Researcher: The target is a DUF2384 domain-containing protein from Gammaproteobacteria. Its site spans helices and loops, including the C-terminal tail.

Target sequence: MKRVEKTEHKNISLNFPKLEKCCEELLNEDEKAYLFPILVDWTGSDVNAALWLKSETISAFGGQTGLEVCRSHNSENFVHYIQHIEIGGFA

Starting antibody Fv: VH: QVQLVQSGAEVKKPGASVKVSCKASGYTITDYAINWVRQAPGQGLEWMGWILPKHGITDYAQKVQGRVTMTADTSTSTAYMDLRSLRSDDTAVYYCARRIDYGDDDVRSVWGQGTTVTVSS VL: DIVMTQTPLSLSVTPGQPASISCKSSQSSLLGSGINRLYWYLQKPGQPPQLLIYEASNLASGVPDRFSGSGSGTDFTLKISRVEAEDVGIYYCMQVDFDRATFGQGTKVEIK

The predicted pose of the binder on its target:
Amino acid sequence: MKRVEKTEHKNISLNFPKLEKCCEELLNEDEKAYLFPILVDWTGSDVNAALWLKSETISAFGGQTGLEVCRSHNSENFVHYIQHIEIGGFA
Amino acid sequence: QVQLVQSGAEVKKPGASVKVSCKASGYTITDYAINWVRQAPGQGLEWMGWILPKHGITDYAQKVQGRVTMTADTSTSTAYMDLRSLRSDDTAVYYCARRIDYGDDDVRSVWGQGTTVTVSS
Amino acid sequence: DIVMTQTPLSLSVTPGQPASISCKSSQSSLLGSGINRLYWYLQKPGQPPQLLIYEASNLASGVPDRFSGSGSGTDFTLKISRVEAEDVGIYYCMQVDFDRATFGQGTKVEIK
């Protein structure tokens, strides 16, 4: 079941320049292609998604931001967490 | 068939702890979040938190933050909810519930049968 | 925190008559994709809750088409076109905000 269309790998930096810049080497291309459209759907824009990732704390990760989680080599757990939310969470 | 089977009823004194188990069968536990929801006698549903069994990621409702620990043992396909420092207002039926499956044409939720926890002096 | 308000809290219905339940949220459930993270559950007497409606308007598997959901953003409605004896129980709306769930206080539906 898909709620947000996945992005082609070749268009990531064209479509999501702010997110690409803040995530550079923290996420691989497959992770970026999956995460970026979802984050934009939640926040409304590339700019807002990048800001969310840098600034909003996540209680599931002890109050770290998404970027802090990825920097601690925990990107697999972050992707899994986003998948949980994207496919319904509780629902 | 997908099924969640919970441990039996518990009677506890204030200040004690309770650990409720939720055994999953008919699916791979690491594919779905397990939520915990409780219902005090005559009251509505109250979400307590969830666990992602694959990596042990959890998030808890503010009301129980600091008193609850949710865990999962993927080798036994079992999720656990441990609630500490029990009070009389923790008396409730505790449910585990699997995340909704948005599969092909068969969207459904799966809930355990509930575990009654009674906290009384 | 999100506050979910259901009205009425109790509803007594003659068999075969329609019923309508309102759910209002203090925060919009609408995502940019157009999906509303709003759900309806029925808890029949002595049973765990069961899913009726997902994402505001979609029937869950096995739910009769006399049930329907509508609304968007903050205001949602569950309708039962013709109430049957097996529809007795407590109806809950639930909203997902990011990774957290919030239930309404419930609407008890009973037969006159």

Modeller: Structures and effects on binding are all computed, not measured. Numbering is sequential along each chain. HC and LC mark the antibody's heavy and light chains; unlabelled residues are the target's. The reference is the best design so far.

Researcher: HC Ala33 touches His84, HC Trp50 touches Ala60, Tyr81 and His84, and HC Lys54 touches His80. Does HC p.Ala33Asn/p.Trp50Thr/p.Lys54His hold the target as well as before?

Modeller: No, its predicted hold is far weaker, and no reliable pose emerges. Losing the broad tryptophan ring may contribute.

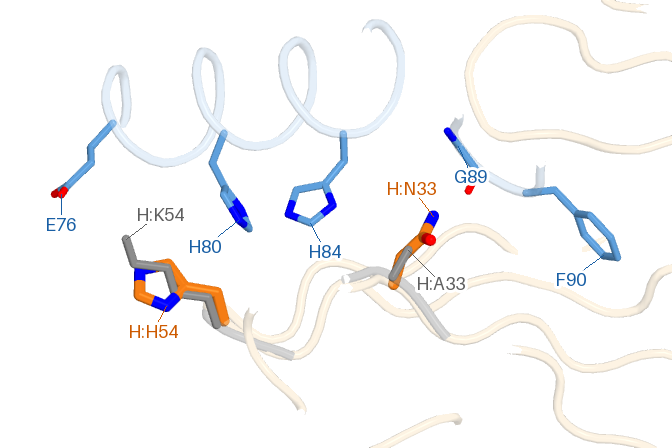
HC p.Lys54His/p.Ala33Asn near His80, His84 and Phe90, with old side chains gray, new ones orange and target residues blue. These views use one predicted model apiece and draw its polar contacts as dashes; the text goes by what most predictions agree on, which may be fewer bonds.

Researcher: HC Ile100 touches Ala91 and hydrogen-bonds to Phe90's backbone; LC Gly32 bonds to Asp41, and LC Arg37 to Ile85's backbone. Is binding better after HC p.Ile100Ser with LC p.Gly32Ser/p.Arg37Lys?

Modeller: Not better; it is predicted to be about unchanged. LC Ser32 adds hydrogen bonding to Asp41, perhaps offsetting the faded contacts at the other positions.

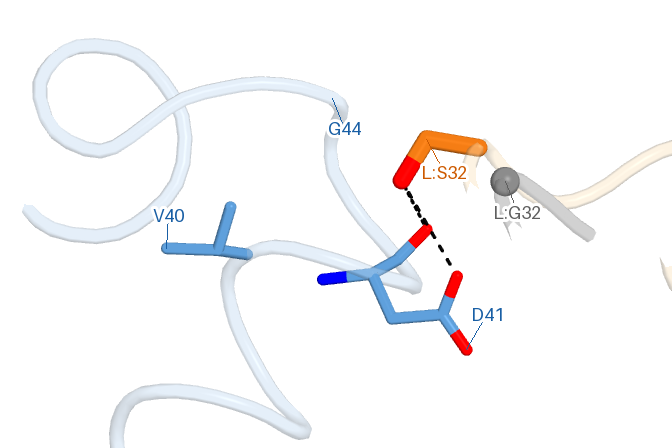
LC p.Gly32Ser beside Val40, Asp41 and Gly44.

Researcher: HC Ile57 rests against Phe61, Asn77 and Tyr81, HC Ile100 against the tail, and LC Phe98 against Trp42, Trp52, Tyr81 and Ile85. What does HC p.Ile57Pro/p.Ile100Val with LC p.Phe98Tyr do to the interaction?

Modeller: It loosens the modelled interaction, leaving contacts uncertain. Proline may distort its loop, or the added hydroxyl may suit the hydrophobic patch poorly.

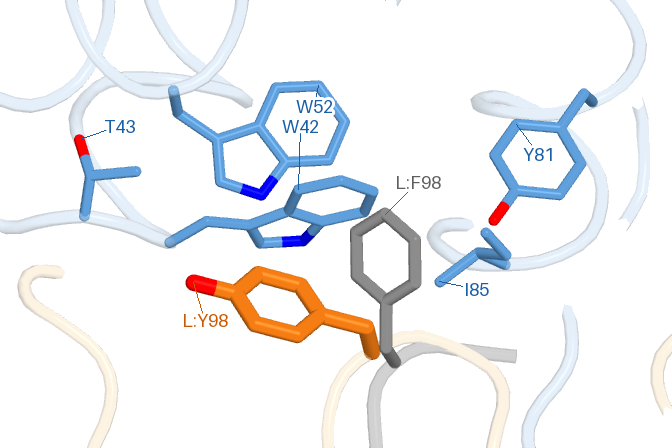
LC p.Phe98Tyr among Trp42, Trp52, Tyr81 and Ile85.

Researcher: HC Arg99 meets Ile87 and Gly89, LC Ile35 meets Arg3, and HC Ile57 sits as before. Would HC p.Ile57Arg/p.Arg99Tyr with LC p.Ile35Val bind better or worse than the reference?

Modeller: Far worse, by prediction. Its placement is unresolved, but arginine plausibly fits badly where isoleucine lies against aromatic rings.

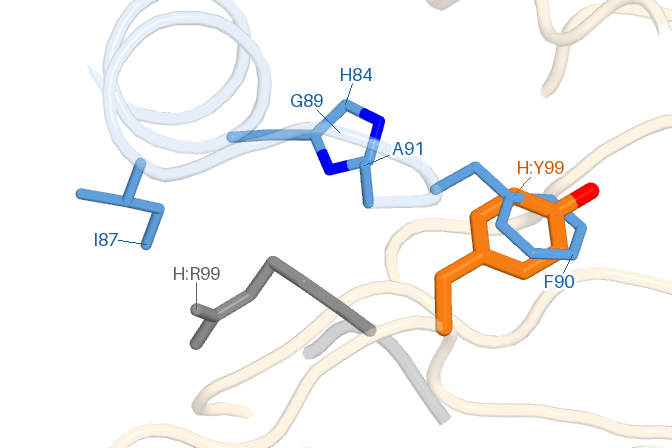
HC p.Arg99Tyr, overlaid on the earlier pose, near His84, Ile87 and Gly89.

Researcher: HC Trp50 spans Ala60, Tyr81 and His84, HC Asp59 bonds to Ser59, and LC Ala101 touches Phe90. Tell me if HC p.Trp50His/p.Asp59Trp with LC p.Ala101Glu compromises binding.

Modeller: Yes, predicted binding is severely compromised, with no dependable structure. One suspect is the charge introduced into the largely hydrophobic pocket around Phe90.

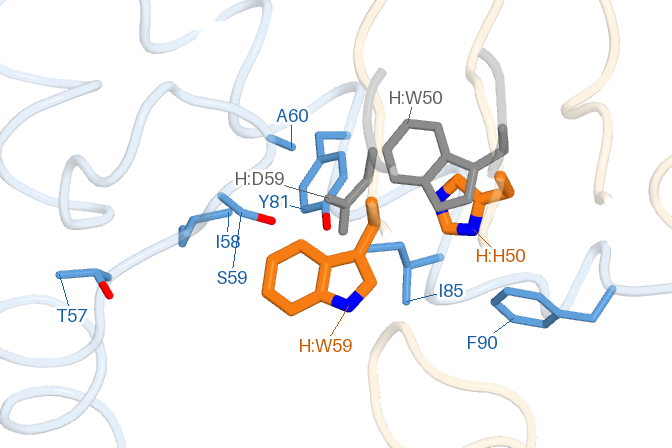
HC p.Asp59Trp/p.Trp50His near Ser59, Ala60 and Tyr81.

Researcher: HC Thr58 grazes Ala60, HC Asp59 bonds to Ser59, and LC Phe98 occupies the Trp42 patch. Does HC p.Thr58Val/p.Asp59Lys with LC p.Phe98Trp hold on as well?

Modeller: No, it is expected to hold less well. Its contacts are unclear; lysine could forfeit the Ser59 bond, or tryptophan could crowd the patch.

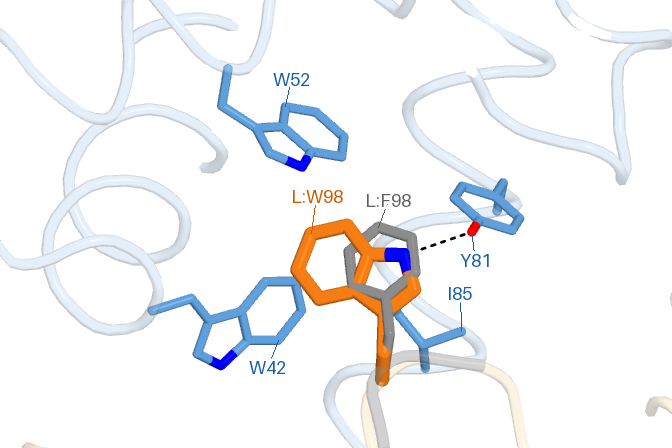
LC p.Phe98Trp among Trp42, Trp52, Tyr81 and Ile85.

Researcher: HC Ile57 contacts Phe61, Asn77 and Tyr81, while LC Arg37 bonds to Ile85. Is binding better after HC p.Ile57Val with LC p.Arg37Gly, or not?

Modeller: Not better; computed binding is far worse. Both side chains shrink and may lose their reach, though the pose is too uncertain to tell.

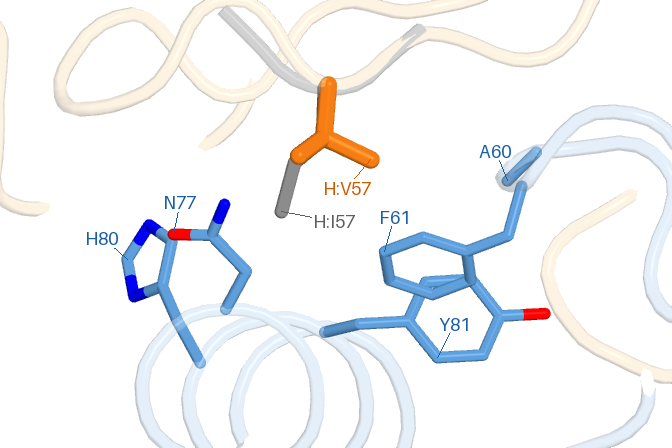
HC p.Ile57Val, overlaid on the earlier pose, near Phe61, Asn77 and Tyr81.

Researcher: HC Arg99 touches Ile87 and Gly89, LC Ser33 bonds to Asp41, and LC Ile35 touches Arg3. Say what HC p.Arg99Asp with LC p.Ser33Glu/p.Ile35Pro does.

Modeller: It tightens the predicted interaction and becomes the reference. HC Asp99 hydrogen-bonds to His84, and LC Pro35 still touches Arg3. LC Glu33 keeps a backbone bond to Asp41 but brings like charges together, while HC Ile100 and LC Gly32 lose their backbone bonds. The His84 bond may outweigh these costs, although no mutation is isolated.

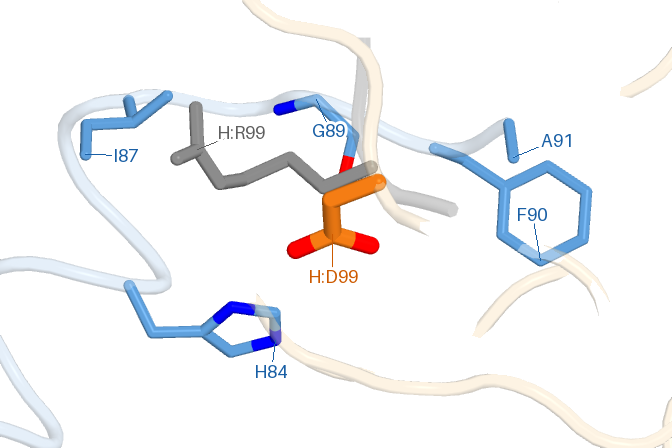
HC p.Arg99Asp near His84, Ile87 and Gly89.

Researcher: HC His55 touches Glu76 and His80 and bonds to Asn77; HC Ser109 has no stable contact. Would HC p.His55Tyr/p.Ser109Gly bind better or worse than the reference?

Modeller: Better, by prediction, so both mutations carry forward. HC Tyr55 keeps those neighbours without the hydrogen bond, and HC Gly109 grazes Ala91. HC Ile100 gains a backbone bond to Gly89, while LC contacts with Arg3 and Ser59 thin out. The larger ring may pack better, or glycine may help the loop accommodate the tail.

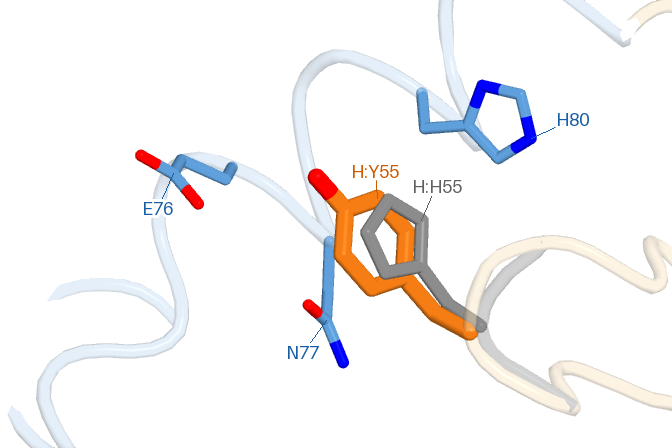
HC p.His55Tyr beside Glu76, Asn77 and His80.

Researcher: Neither HC Asp106 nor HC Arg108 steadily contacts the target. Tell me if HC p.Asp106Glu/p.Arg108Lys compromises binding.

Modeller: No, modelled binding is intact, and the reference stays. HC Tyr102 gains a bond to Ile87's backbone. Both replacements keep their charge and still lack steady contacts, which probably explains the tolerance.

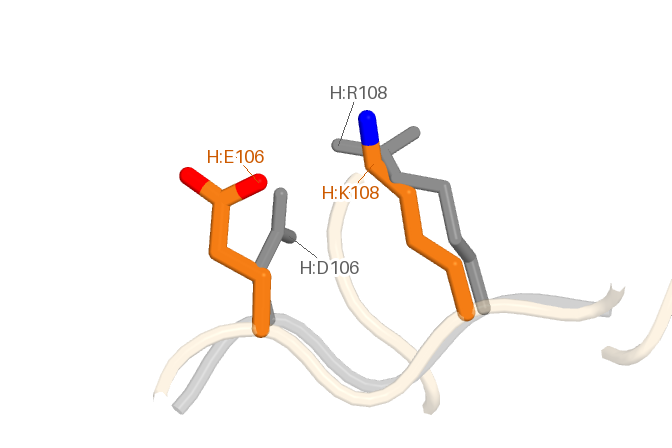
HC p.Arg108Lys/p.Asp106Glu, with no target residue close enough to draw.

Researcher: HC Asn35 touches Phe90, and LC Arg37 lies against and bonds to Ile85. Does HC p.Asn35Thr with LC p.Arg37Trp still hold on as well?

Modeller: No, its computed hold is far weaker, without a trustworthy pose. Bulky tryptophan may substitute poorly for flexible, positive arginine.

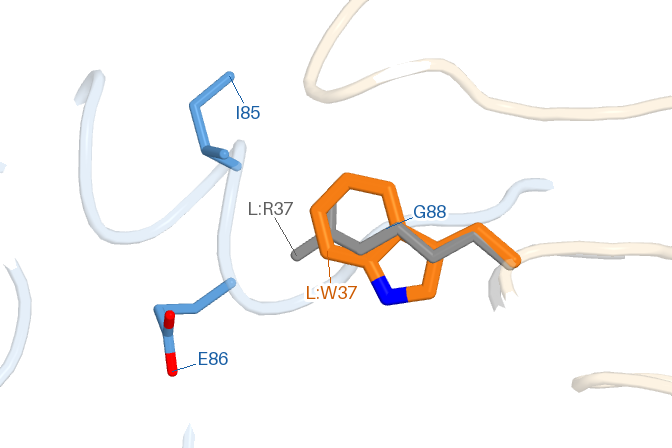
LC p.Arg37Trp, overlaid on the earlier pose, near Ile85, Glu86 and Gly88.

Researcher: HC Val107 lacks a lasting contact, and LC Arg100 now just brushes Ser59. Is binding better after HC p.Val107Ile with LC p.Arg100Lys?

Modeller: Not better; the prediction is about unchanged, so neither is kept. LC Lys100 bonds to Ser59 and HC Trp50 to His84; the contacts don't explain why this brings no gain.

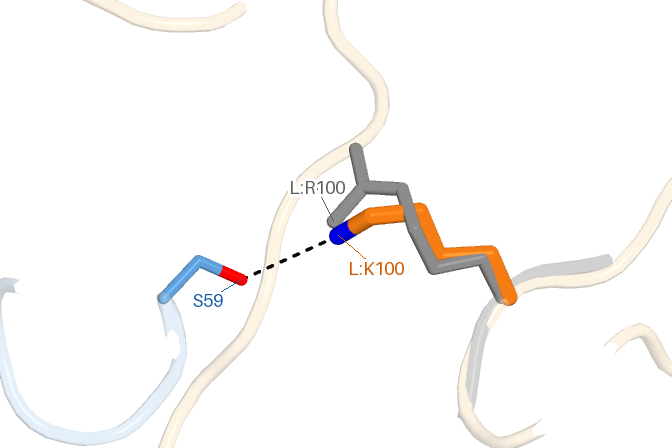
LC p.Arg100Lys beside Ser59.

Researcher: HC Asp99 bonds to His84 and touches Ile87, HC Gly103 grazes Lys2, and LC Leu31 meets Trp42. What does HC p.Asp99Ile/p.Gly103Ala with LC p.Leu31Arg do?

Modeller: It greatly loosens the predicted interaction. HC Ile99 contacts Phe90 instead, HC Ala103 has no steady partner, and LC Arg31 still meets Trp42. HC Trp50 loses His84, and HC Val37 and HC Ala97 lose Phe90. A disturbed grip on His84 and the tail may be responsible.

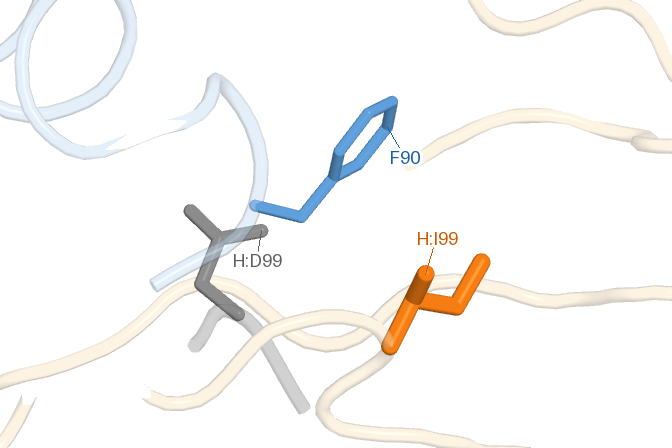
HC p.Asp99Ile near Phe90, with the old binder overlaid on the new pose.

Researcher: HC Asn35 touches Phe90, and LC Pro35 skims Arg3. Would HC p.Asn35Val with LC p.Pro35Gln bind better or worse?

Modeller: Neither; predicted binding is about the same, and the reference stands. The pose shifts, with HC Val35 still against Phe90 and LC Gln35 grazing Glu86. The pocket apparently accommodates a small hydrophobic replacement.

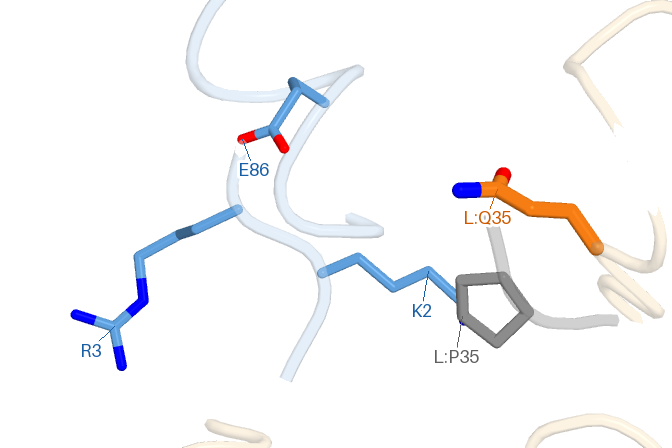
LC p.Pro35Gln near Lys2, Arg3 and Glu86.

Researcher: HC Asn35 borders Phe90, HC Trp50 covers Ala60, Tyr81 and His84, and HC Arg98 shares a backbone bond with Ala91. Tell me if HC p.Asn35Trp/p.Trp50Gln/p.Arg98Ile compromises binding.

Modeller: Yes, severely in the prediction, and no clear pose results. Adding tryptophan may overfill the Phe90 pocket, while removing the existing one may cost packing.

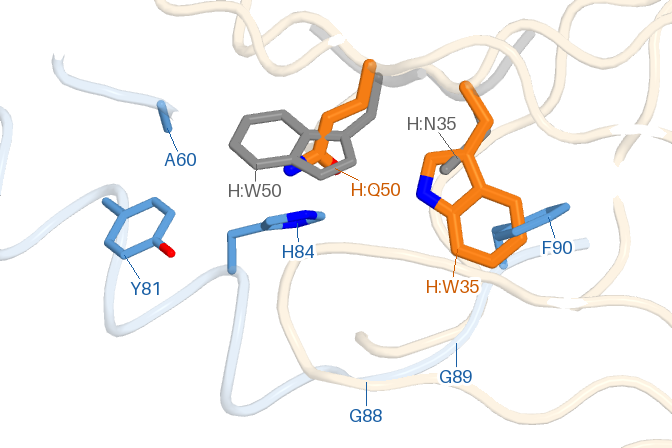
HC p.Trp50Gln/p.Asn35Trp, overlaid on the earlier pose, near Tyr81, His84 and Phe90.

Researcher: HC Ile57 still meets Phe61, Asn77 and Tyr81, and LC Arg37 meets Ile85. Does HC p.Ile57Ala with LC p.Arg37Asn hold on as well?

Modeller: No, its modelled hold is far weaker. HC Ala57 only brushes Phe61 and Asn77, and LC Asn37 loses Ile85 and grazes Lys2. Both seem too short, though their effects cannot be separated.

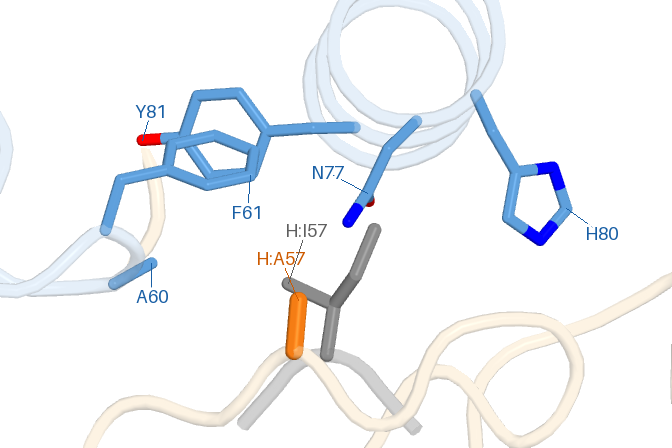
HC p.Ile57Ala near Phe61, Asn77 and Tyr81.

Researcher: Which design is best overall?

Modeller: The one carrying HC p.His55Tyr/p.Arg99Asp/p.Ser109Gly and LC p.Ser33Glu/p.Ile35Pro. It is predicted to bind far better than the start, with moderate confidence in its interface.

Its sequence: VH: QVQLVQSGAEVKKPGASVKVSCKASGYTITDYAINWVRQAPGQGLEWMGWILPKYGITDYAQKVQGRVTMTADTSTSTAYMDLRSLRSDDTAVYYCARDIDYGDDDVRGVWGQGTTVTVSS VL: DIVMTQTPLSLSVTPGQPASISCKSSQSSLLGEGPNRLYWYLQKPGQPPQLLIYEASNLASGVPDRFSGSGSGTDFTLKISRVEAEDVGIYYCMQVDFDRATFGQGTKVEIK

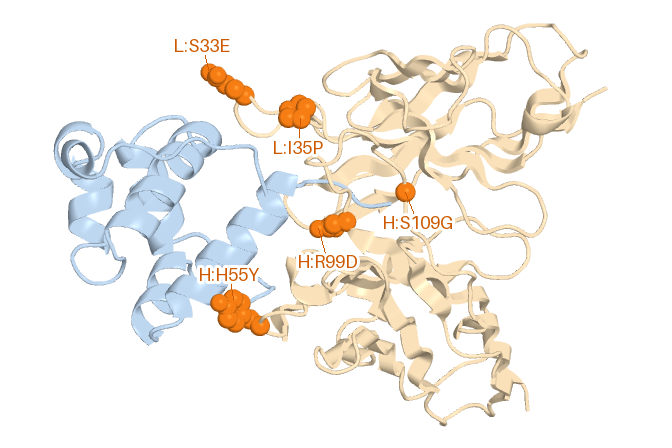
The final complex, target pale blue and binder pale orange, with side chains that differ from the start as orange spheres.

Researcher: What does this target want from a binder?

Modeller: The predictions favor a largely hydrophobic pocket for Phe90, lined by HC Val37, HC Trp47, HC Trp111, LC Met94 and LC Phe103, with small, uncharged residues at HC 35 and LC 101. Around Tyr81, they favor keeping aromatic HC Trp50 and LC Phe98 and hydrophobic HC Ile57. Polar partners suit other spots: HC Asp99 for His84, HC Asp59 for Ser59, and a long, positive side chain at LC 37 near Ile85. HC Tyr55 and HC Gly109 are favored together.

Since mutations always come in groups, these preferences are inferences. They argue against charging or crowding the Phe90 pocket, shrinking HC Trp50, replacing HC Ile57, or putting a neutral residue at LC 37.